A tryptophan, the bulkiest side chain at the binding site, lay on a strand in a surface of mixed aromatic, polar and charged residues. It belonged to the target, a family 32 glycosylhydrolase from Sarumanvirus, or possibly one domain of it.

Target sequence: MRYHPKPHMKFQQGRWTVRGTCGMQQRPRTTVHRTLDGAIGRVHAMLSANRMVRHPGTGCPRTAAQIREKPHFRPWAGRVQQLDGSYEWETGYEIFYLLGNQSRVRRNFHSTLVEVRRHLMQIETYNARRENERQGNRAVGR

Starting minibinder, 90 residues: EDYVNLRLTGDDPDTARVVIARGDRRFAATIPELARMAGGVSTAELYERMERLQRELEKQPFSATREEMIALLRRNDLAALAEFIRRYVR

Structure prediction before any mutation:
Amino acid sequence: MRYHPKPHMKFQQGRWTVRGTCGMQQRPRTTVHRTLDGAIGRVHAMLSANRMVRHPGTGCPRTAAQIREKPHFRPWAGRVQQLDGSYEWETGYEIFYLLGNQSRVRRNFHSTLVEVRRHLMQIETYNARRENERQGNRAVGR
Amino acid sequence: EDYVNLRLTGDDPDTARVVIARGDRRFAATIPELARMAGGVSTAELYERMERLQRELEKQPFSATREEMIALLRRNDLAALAEFIRRYVR
């Protein structure tokens, strides 16, 4: 069984490459990125996934009542199927939330914490607006 | 259960990808692959269409079933991505 050393990153022929293993992968894989930020993001994804391997995630760890009280998010990592049938290891974040009075817990995937924070703010603003509309409608209907 | 999320990743039309999530499953197609499926659309133009849609989706909370996402993509001239979802994201 191989341990997961730090991913190796280098600049070659005008592209950034990242090589290593992560998550459930047994063999090293190489990915190619045009930008340094893309390559750094891949390295962080692999490091995050390697921390998760010892405690694989399950479904949403919260009830709908808990999600209504406060949206939840968690790191996510897994294999992503490409159009050609091959797989790449990706990481990001999954959020769980409710919209307004709906009872169905919704899920979204984001690549970065900035995107997570933006989406959570949008959900909070939307839900606050819907609640104010309900309270305003009730008061007007007198 | 039937909800689909998608994200444009990458800053270069020649290597950028659309990552699609359904439940615990993830799928990806590169912008060049999608442009080849579409025919008659450059990678730069397809990337711009996808980036524009992503900006619209970020204006407020968005959640779509598989069928709603397919319809949305078709309305936004992303029929190749809609077909990818219809065919492969089951």
């Amino acid at each position: 069984m191989r341990y997961h050393p730090k991913p190796h990153m280098k600049f070659q022929q005008g592209r950034w490459t990242v090589r290593g293993t992560c998550g459930m992968q047994q063999r090293p894989r190489t990915t190619v990125h045009r930008t340094l930020d893309g390559a750094i993001g891949r390295v962080h994804a692999m490091l995050s996934a390697n921390r998760m391997v010892r405690h694989p995630g399950t479904g949403c760890p919260r009830t709908a009542a808990q999600i209504r009280e406060k949206p939840h998010f968690r790191p996510w990592a897994g294999r992503v199927q490409q159009l050609d049938g091959s797989y790449e290891w990706e990481t990001g974040y999954e959020i769980f939330y409710l919209l307004g009075n709906q009872s169905r817990v919704r899920r979204n995937f984001h690549s970065t914490l900035v995107e997570v924070r933006r989406h959570l703010m949008q959900i909070e603003t939307y839900n606050a607006r819907r609640e104010n509309e309900r309270q305003g409608n009730r008061a007007v209907g007198r | 259960e039937d909800y689909v999320n998608l994200r444009l990743t990458g800053d270069d039309p020649d290597t950028a990808r659309v990552v699609i999530a359904r439940g615990d499953r993830r799928f990806a197609a590169t912008i060049p692959e999608l442009a080849r499926m579409a025919g008659g659309v450059s990678t730069a133009e397809l990337y711009e269409r996808m980036e524009r849609l992503q900006r619209e989706l970020e204006k407020q909370p968005f959640s779509a079933t598989r069928e709603e996402m397919i319809a949305l993509l078709r309305r936004n001239d992303l029929a190749a991505l809609a077909e990818f979802i219809r065919r492969y994201v089951r």

All structures and binding effects described here were computed, and experiments would be needed to confirm them. Each variant was built on and compared with the template, the best design up to that point.

## Variant 1

D24R + F84Y altered a loop and the fourth helix of the starting binder, which had no reliable placement on the target. Predicted binding was weaker. The variant could not be placed either, leaving no contacts to explain the decline.

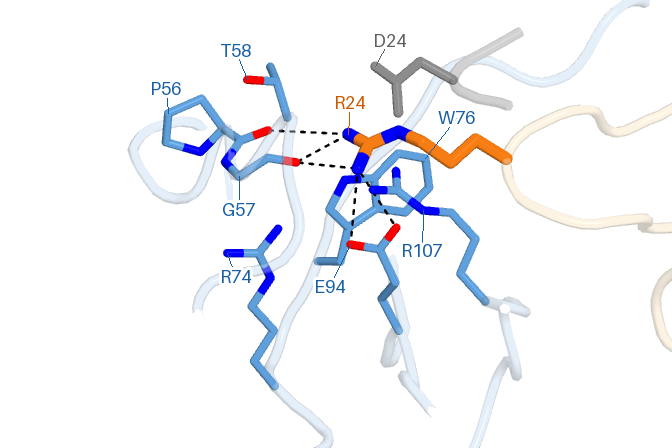
D24R near target E94 and R107, with the old side chain gray, the new one orange and target residues blue. The close-ups each come from a single predicted structure, whose polar contacts are dashed; the discussion ignores those that don't recur across predictions.

## Variant 2

N5Q + E58R lengthened an amide on the unplaced binder's first strand and reversed a charge in its second helix. The modelled interface improved, and this became the template. Q5 lay against target N108 and hydrogen-bonded to the F109 backbone, while R58 met target R118, despite their like charges, and bonded through its backbone to target Q122. Glutamine's reach may have helped, but neither swap was tested alone.

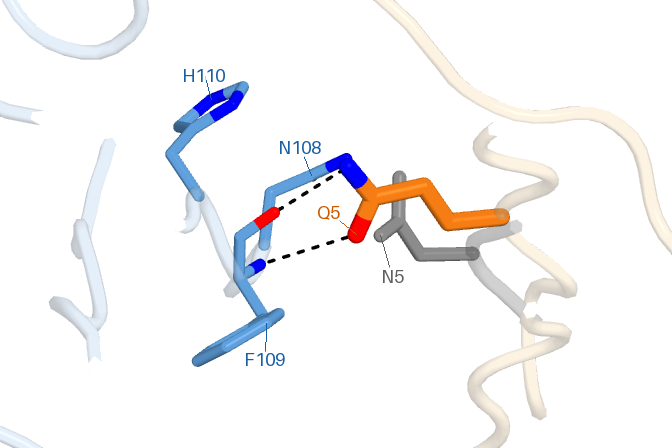
N5Q beside target N108, F109 and H110.

## Variant 3

E1L + F27M + Q60M replaced residues that, respectively, grazed target R104, brushed V80 and Q81, and made a backbone hydrogen bond to Q122. The variant was a far poorer predicted binder, with no dependable pose. Such light or backbone-mediated contacts did not readily explain the loss.

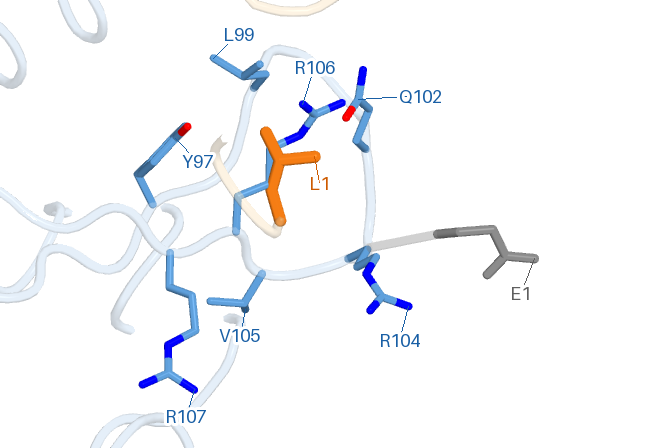
E1L near target R104 and R106, overlaid on the template's pose.

## Variant 4

Y3R + D24E changed a loop tyrosine hydrogen-bonded to target R106 and a loop aspartate paired with target R107. Predicted binding was much weaker, and the placement became uncertain. An arginine facing target R106 may have been repelled, and the longer acid may have fitted less well.

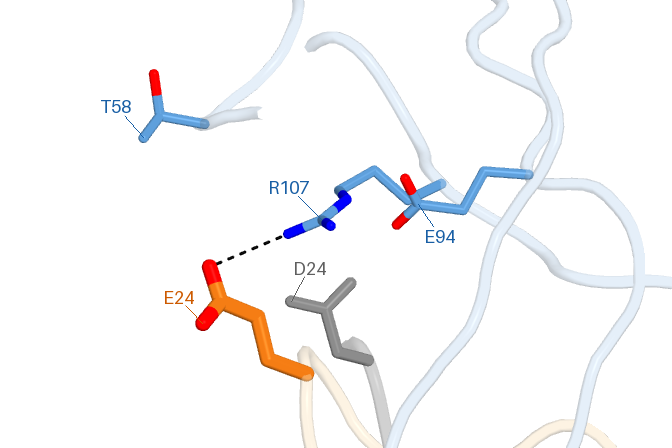
D24E with target T58, E94 and R107.

## Variant 5

In A21H + S63P, the second-strand alanine had lacked a steady partner, while the loop serine had hydrogen-bonded to target N108. The modelled interface improved greatly, and both swaps were carried forward. H21 nestled against target W76 and F109, P63 rested on target N108, and binder R7 gained contacts with target H110 and S111. The imidazole plausibly filled space beside the aromatic rings, and proline may have stiffened its loop.

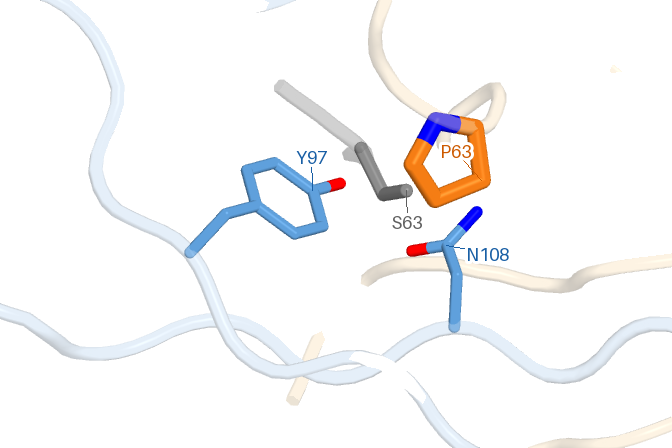
S63P beside target Y97 and N108.

## Variant 6

H21M + A28Y exchanged the ring touching target W76 and F109 and enlarged a third-strand alanine whose backbone paired with target Q81. Predicted binding was far weaker. No pose was convincing, perhaps because methionine lacked a flat face or tyrosine crowded the paired strands.

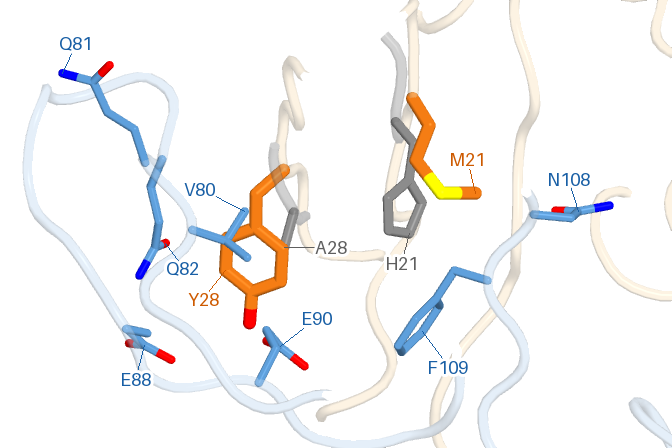
A28Y and H21M near target V80, Q81 and F109.

## Variant 7

Y3F + F27M + A28P altered the tyrosine lying on target R106 and two strand residues beside target Q81. The modelled interface deteriorated sharply, leaving no settled arrangement. Proline lacks a backbone amide hydrogen and probably disturbed strand pairing, although the other swaps could have contributed.

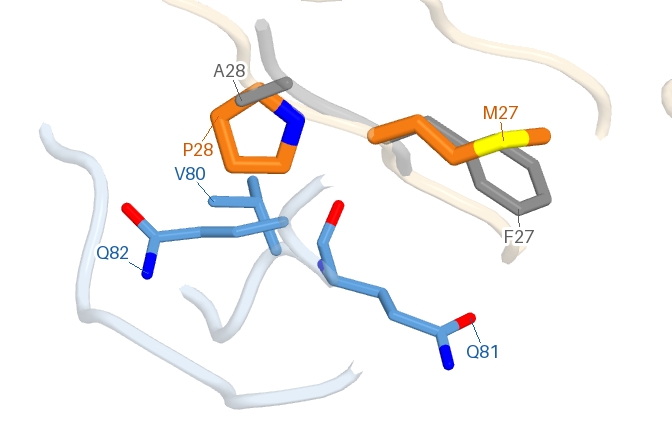
A28P and F27M near target V80, Q81 and Q82, overlaid on the template's pose.

## Variant 8

Q5H + D24S replaced the glutamine against target N108 and F109 and the aspartate bridging to target R107. This was a much poorer predicted binder, without a reliable pose. Serine could not supply the charge, and histidine may have missed glutamine's hydrogen bond to the target backbone.

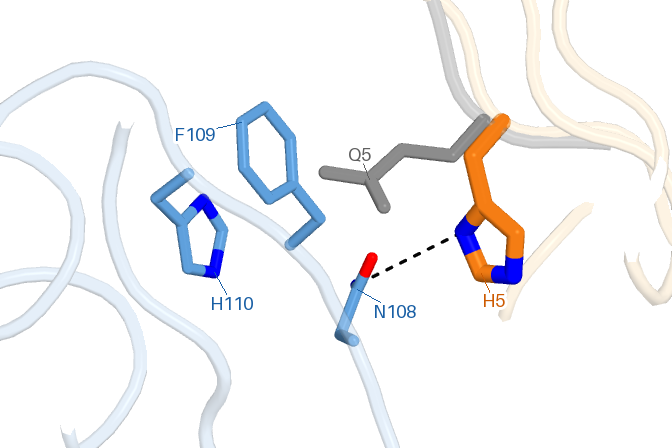
Q5H beside target N108, F109 and H110.

## Variant 9

D12Y + R58D changed a loop aspartate paired with target R15 and the arginine against target R118. Predicted binding was much weaker. Yet Y12 lay along target R15, V32, H33 and R34, and D58 formed a salt bridge with target R118. The cost may have arisen elsewhere, since binder R7 left target E90, F109 and H110 for E115.

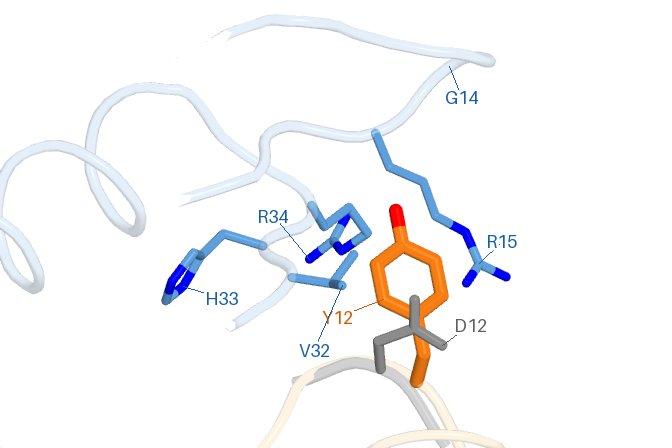
D12Y among target R15, V32, H33 and R34.

## Variant 10

R7S + V19G shortened two strand residues: the arginine had engaged target E90, F109, H110 and S111, and the valine had touched target V80. The modelled interface deteriorated greatly. Neither replacement held a steady contact, suggesting that the missing charge, reach or nonpolar bulk mattered.

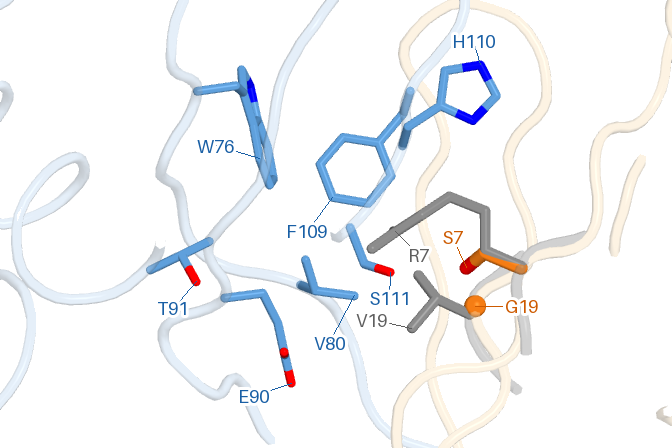
R7S and V19G near target V80, E90 and F109.

## Variant 11

A28V + F62Y enlarged the alanine paired with target Q81 and added a hydroxyl to a loop phenylalanine resting on target L99. Predicted binding was far weaker, and the binder's position became unclear. Crowding at the strand, or a polar group beside leucine, may have been responsible.

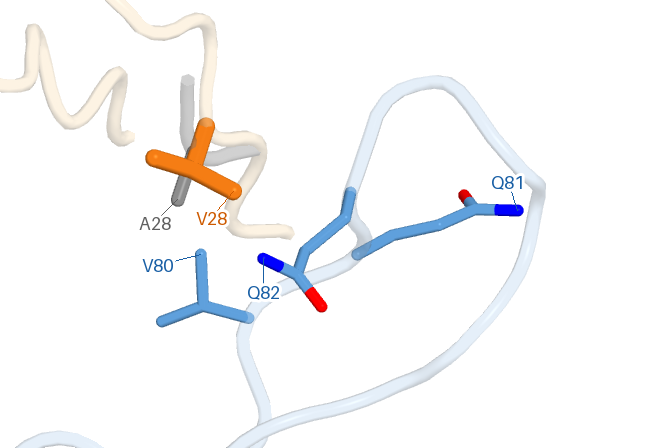
A28V beside target V80, Q81 and Q82.

## Variant 12

R7E + R26M + F62L changed the partners of target E90 and L99, together with binder R26, which lay across target W76 and V80 and bonded to the R79 and Q81 backbones. The result was a far poorer predicted binder with no trustworthy pose. Repulsion between E7 and target E90 was one plausible cause.

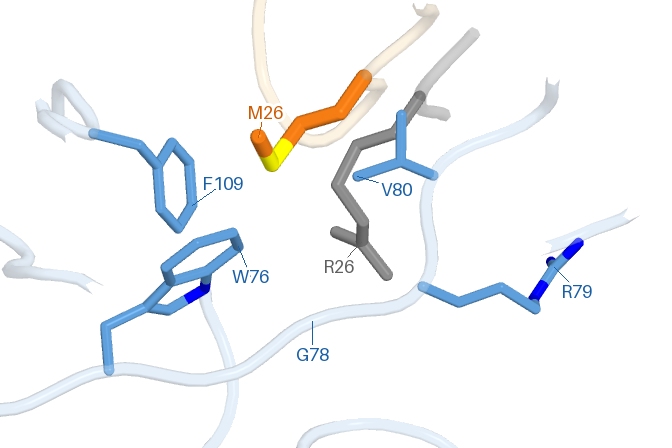
R26M among target W76, R79, V80 and F109.

## Variant 13

Q5N + P63S restored two starting residues at positions touching target N108, with Q5 also bonded to the target F109 backbone. The modelled interface deteriorated markedly. S63 regained its hydrogen bond to target N108, but N5 only skimmed target R107 and N108. Asparagine was probably too short to reach the backbone, though losing proline may also have mattered.

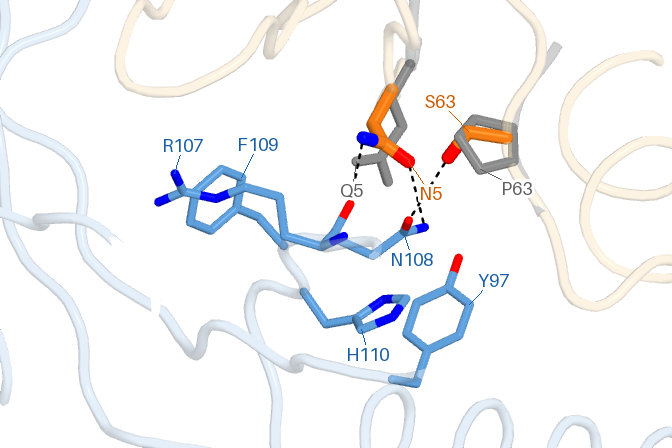
Q5N and P63S near target R107, N108 and F109.

## Variant 14

D12N + F27L neutralized the partner of target R15 and trimmed a side chain that grazed target Q81. Predicted binding was essentially unchanged, and the template was retained. L27 settled against target Q81, N12 had no steady partner, and binder D11 lost contacts with target H33 and R34. Those loop contacts seemed dispensable, unless leucine compensated.

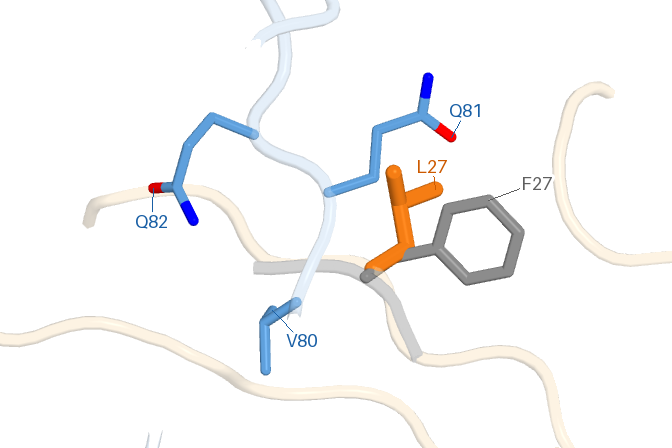
F27L beside target V80, Q81 and Q82.

## Variant 15

T9V + H21A replaced a strand threonine lightly touching target E90 and S111 and the histidine against target W76 and F109. Predicted binding was weaker. V9 made no lasting contact, and A21 reached target F109 but not W76, consistent with a ring filling that space better.

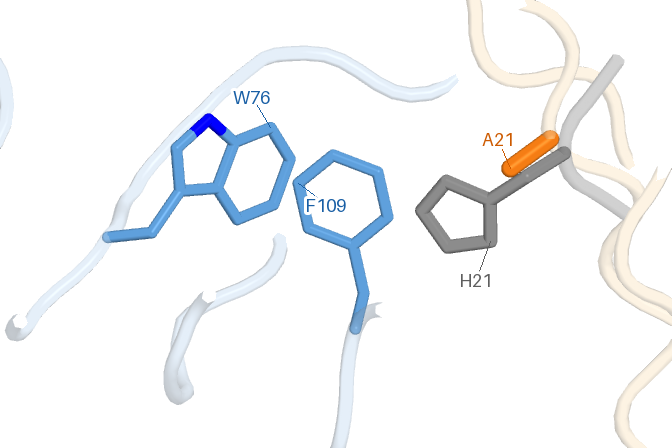
H21A beside target W76 and F109.

## Variant 16

Q5S + H21S put serines at two positions touching target F109, one also meeting target N108 and the other target W76. The modelled interface deteriorated severely, and no clear pose remained. Both serines were probably too short to preserve those contacts.

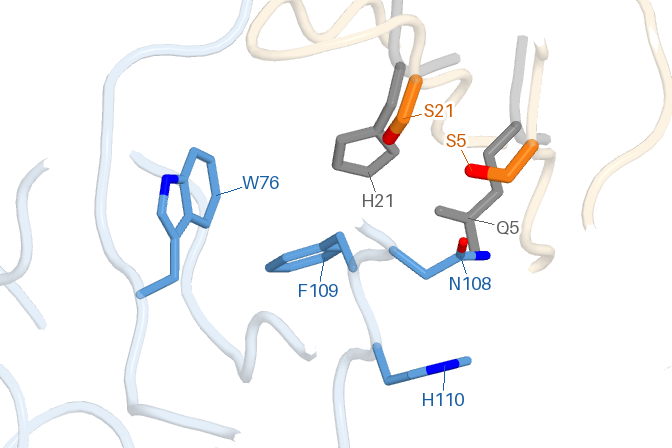
Q5S and H21S near target W76, N108 and F109.

## Variant 17

D12E + H21A lengthened the acid paired with target R15 and removed the ring beside target W76 and F109. This much poorer predicted binder could not be placed reliably. Since H21A had been less costly alongside T9V, the accompanying swap apparently mattered, for reasons the contacts did not reveal.

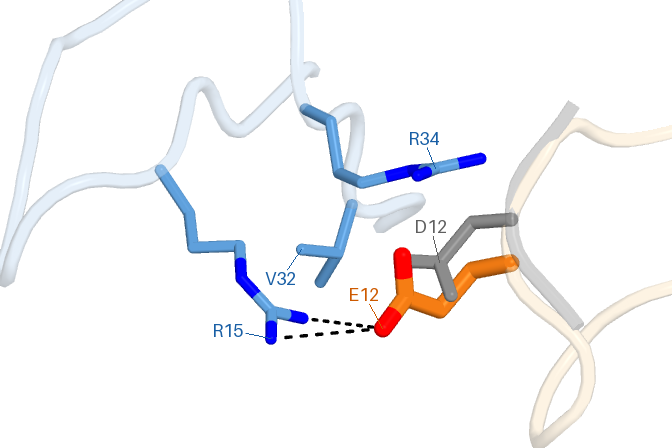
D12E near target R15, V32 and R34.

## Variant 18

D11S + D12R + P63T changed two loop acids, the first touching target H33, R34 and T35 and the second target R15, plus the proline on target N108. Predicted binding was stronger, making this the template. S11 and R12 had no steady partners, T63 leaned on target R106, and binder R26 gained a salt bridge and hydrogen bond with target E90. Releasing the acidic loop may have let the binder reseat, but no swap was isolated.

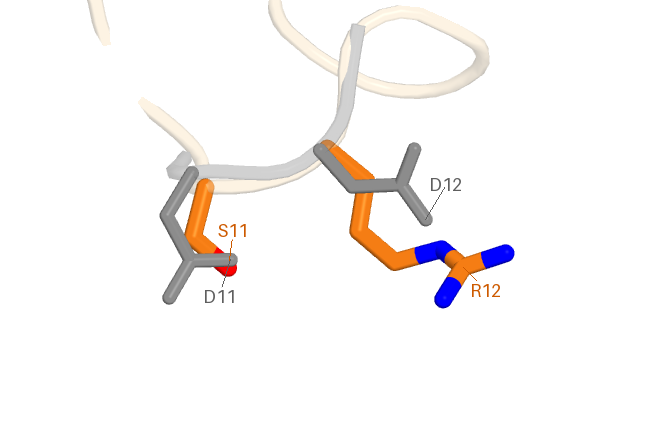
D11S and D12R, with the previous binder overlaid on the new pose and no target residue close enough to draw.

## Variant 19

A29V + E33Q + Q60K altered a strand alanine without steady contacts, a helix glutamate against target L83 and a loop glutamine brushing target Q122. The modelled interface deteriorated. The replacements made much the same contacts, but binder R26 lost target E90 and approached the like-charged target R107, suggesting an indirect cost.

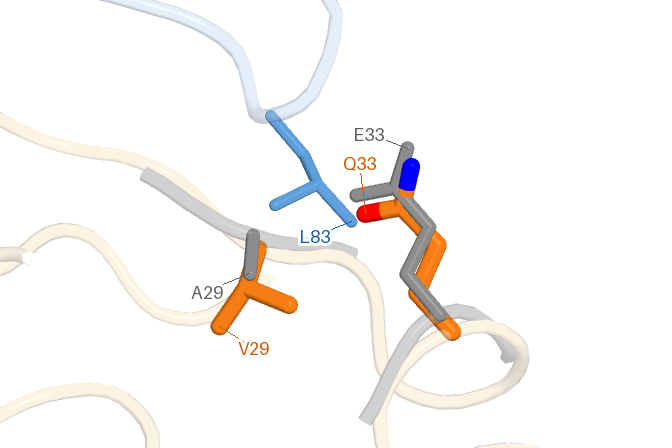
E33Q and A29V near target L83.

## What the predictions favored

Variant 18 was the best design, a far better predicted binder than the start, and carried N5Q + D11S + D12R + A21H + E58R + S63T.

Final sequence: EDYVQLRLTGSRPDTARVVIHRGDRRFAATIPELARMAGGVSTAELYERMERLQRELRKQPFTATREEMIALLRRNDLAALAEFIRRYVR

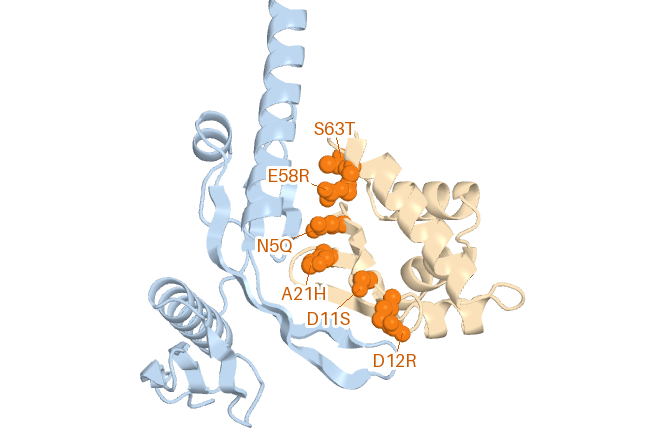
The final complex, with the target pale blue, the binder pale orange and side chains differing from the start as orange spheres.

The predictions favored a binder strand paired with the backbone of target Q81 and L83, with a small alanine at binder position 28. Around target F109 and W76, they favored glutamine's long amide at 5, a histidine ring at 21, and arginines at 7 and 26 that combined surface contact with salt bridges to target E90. Flanking support came from binder Y3 on target R106, binder D24 paired with target R107, and binder R58 near target E115, R118 and Q122. Proline or threonine occupied position 63 in the best designs, and the acids at 11 and 12 proved unnecessary.

Because swaps always came in groups, these preferences remained inferences. The predictions argued against shortening binder residues 5, 7 or 21, putting bulk or proline at 28, and replacing Y3, D24 or F62. They also warned against judging a swap by one new salt bridge, as with D58, when established contacts were lost elsewhere.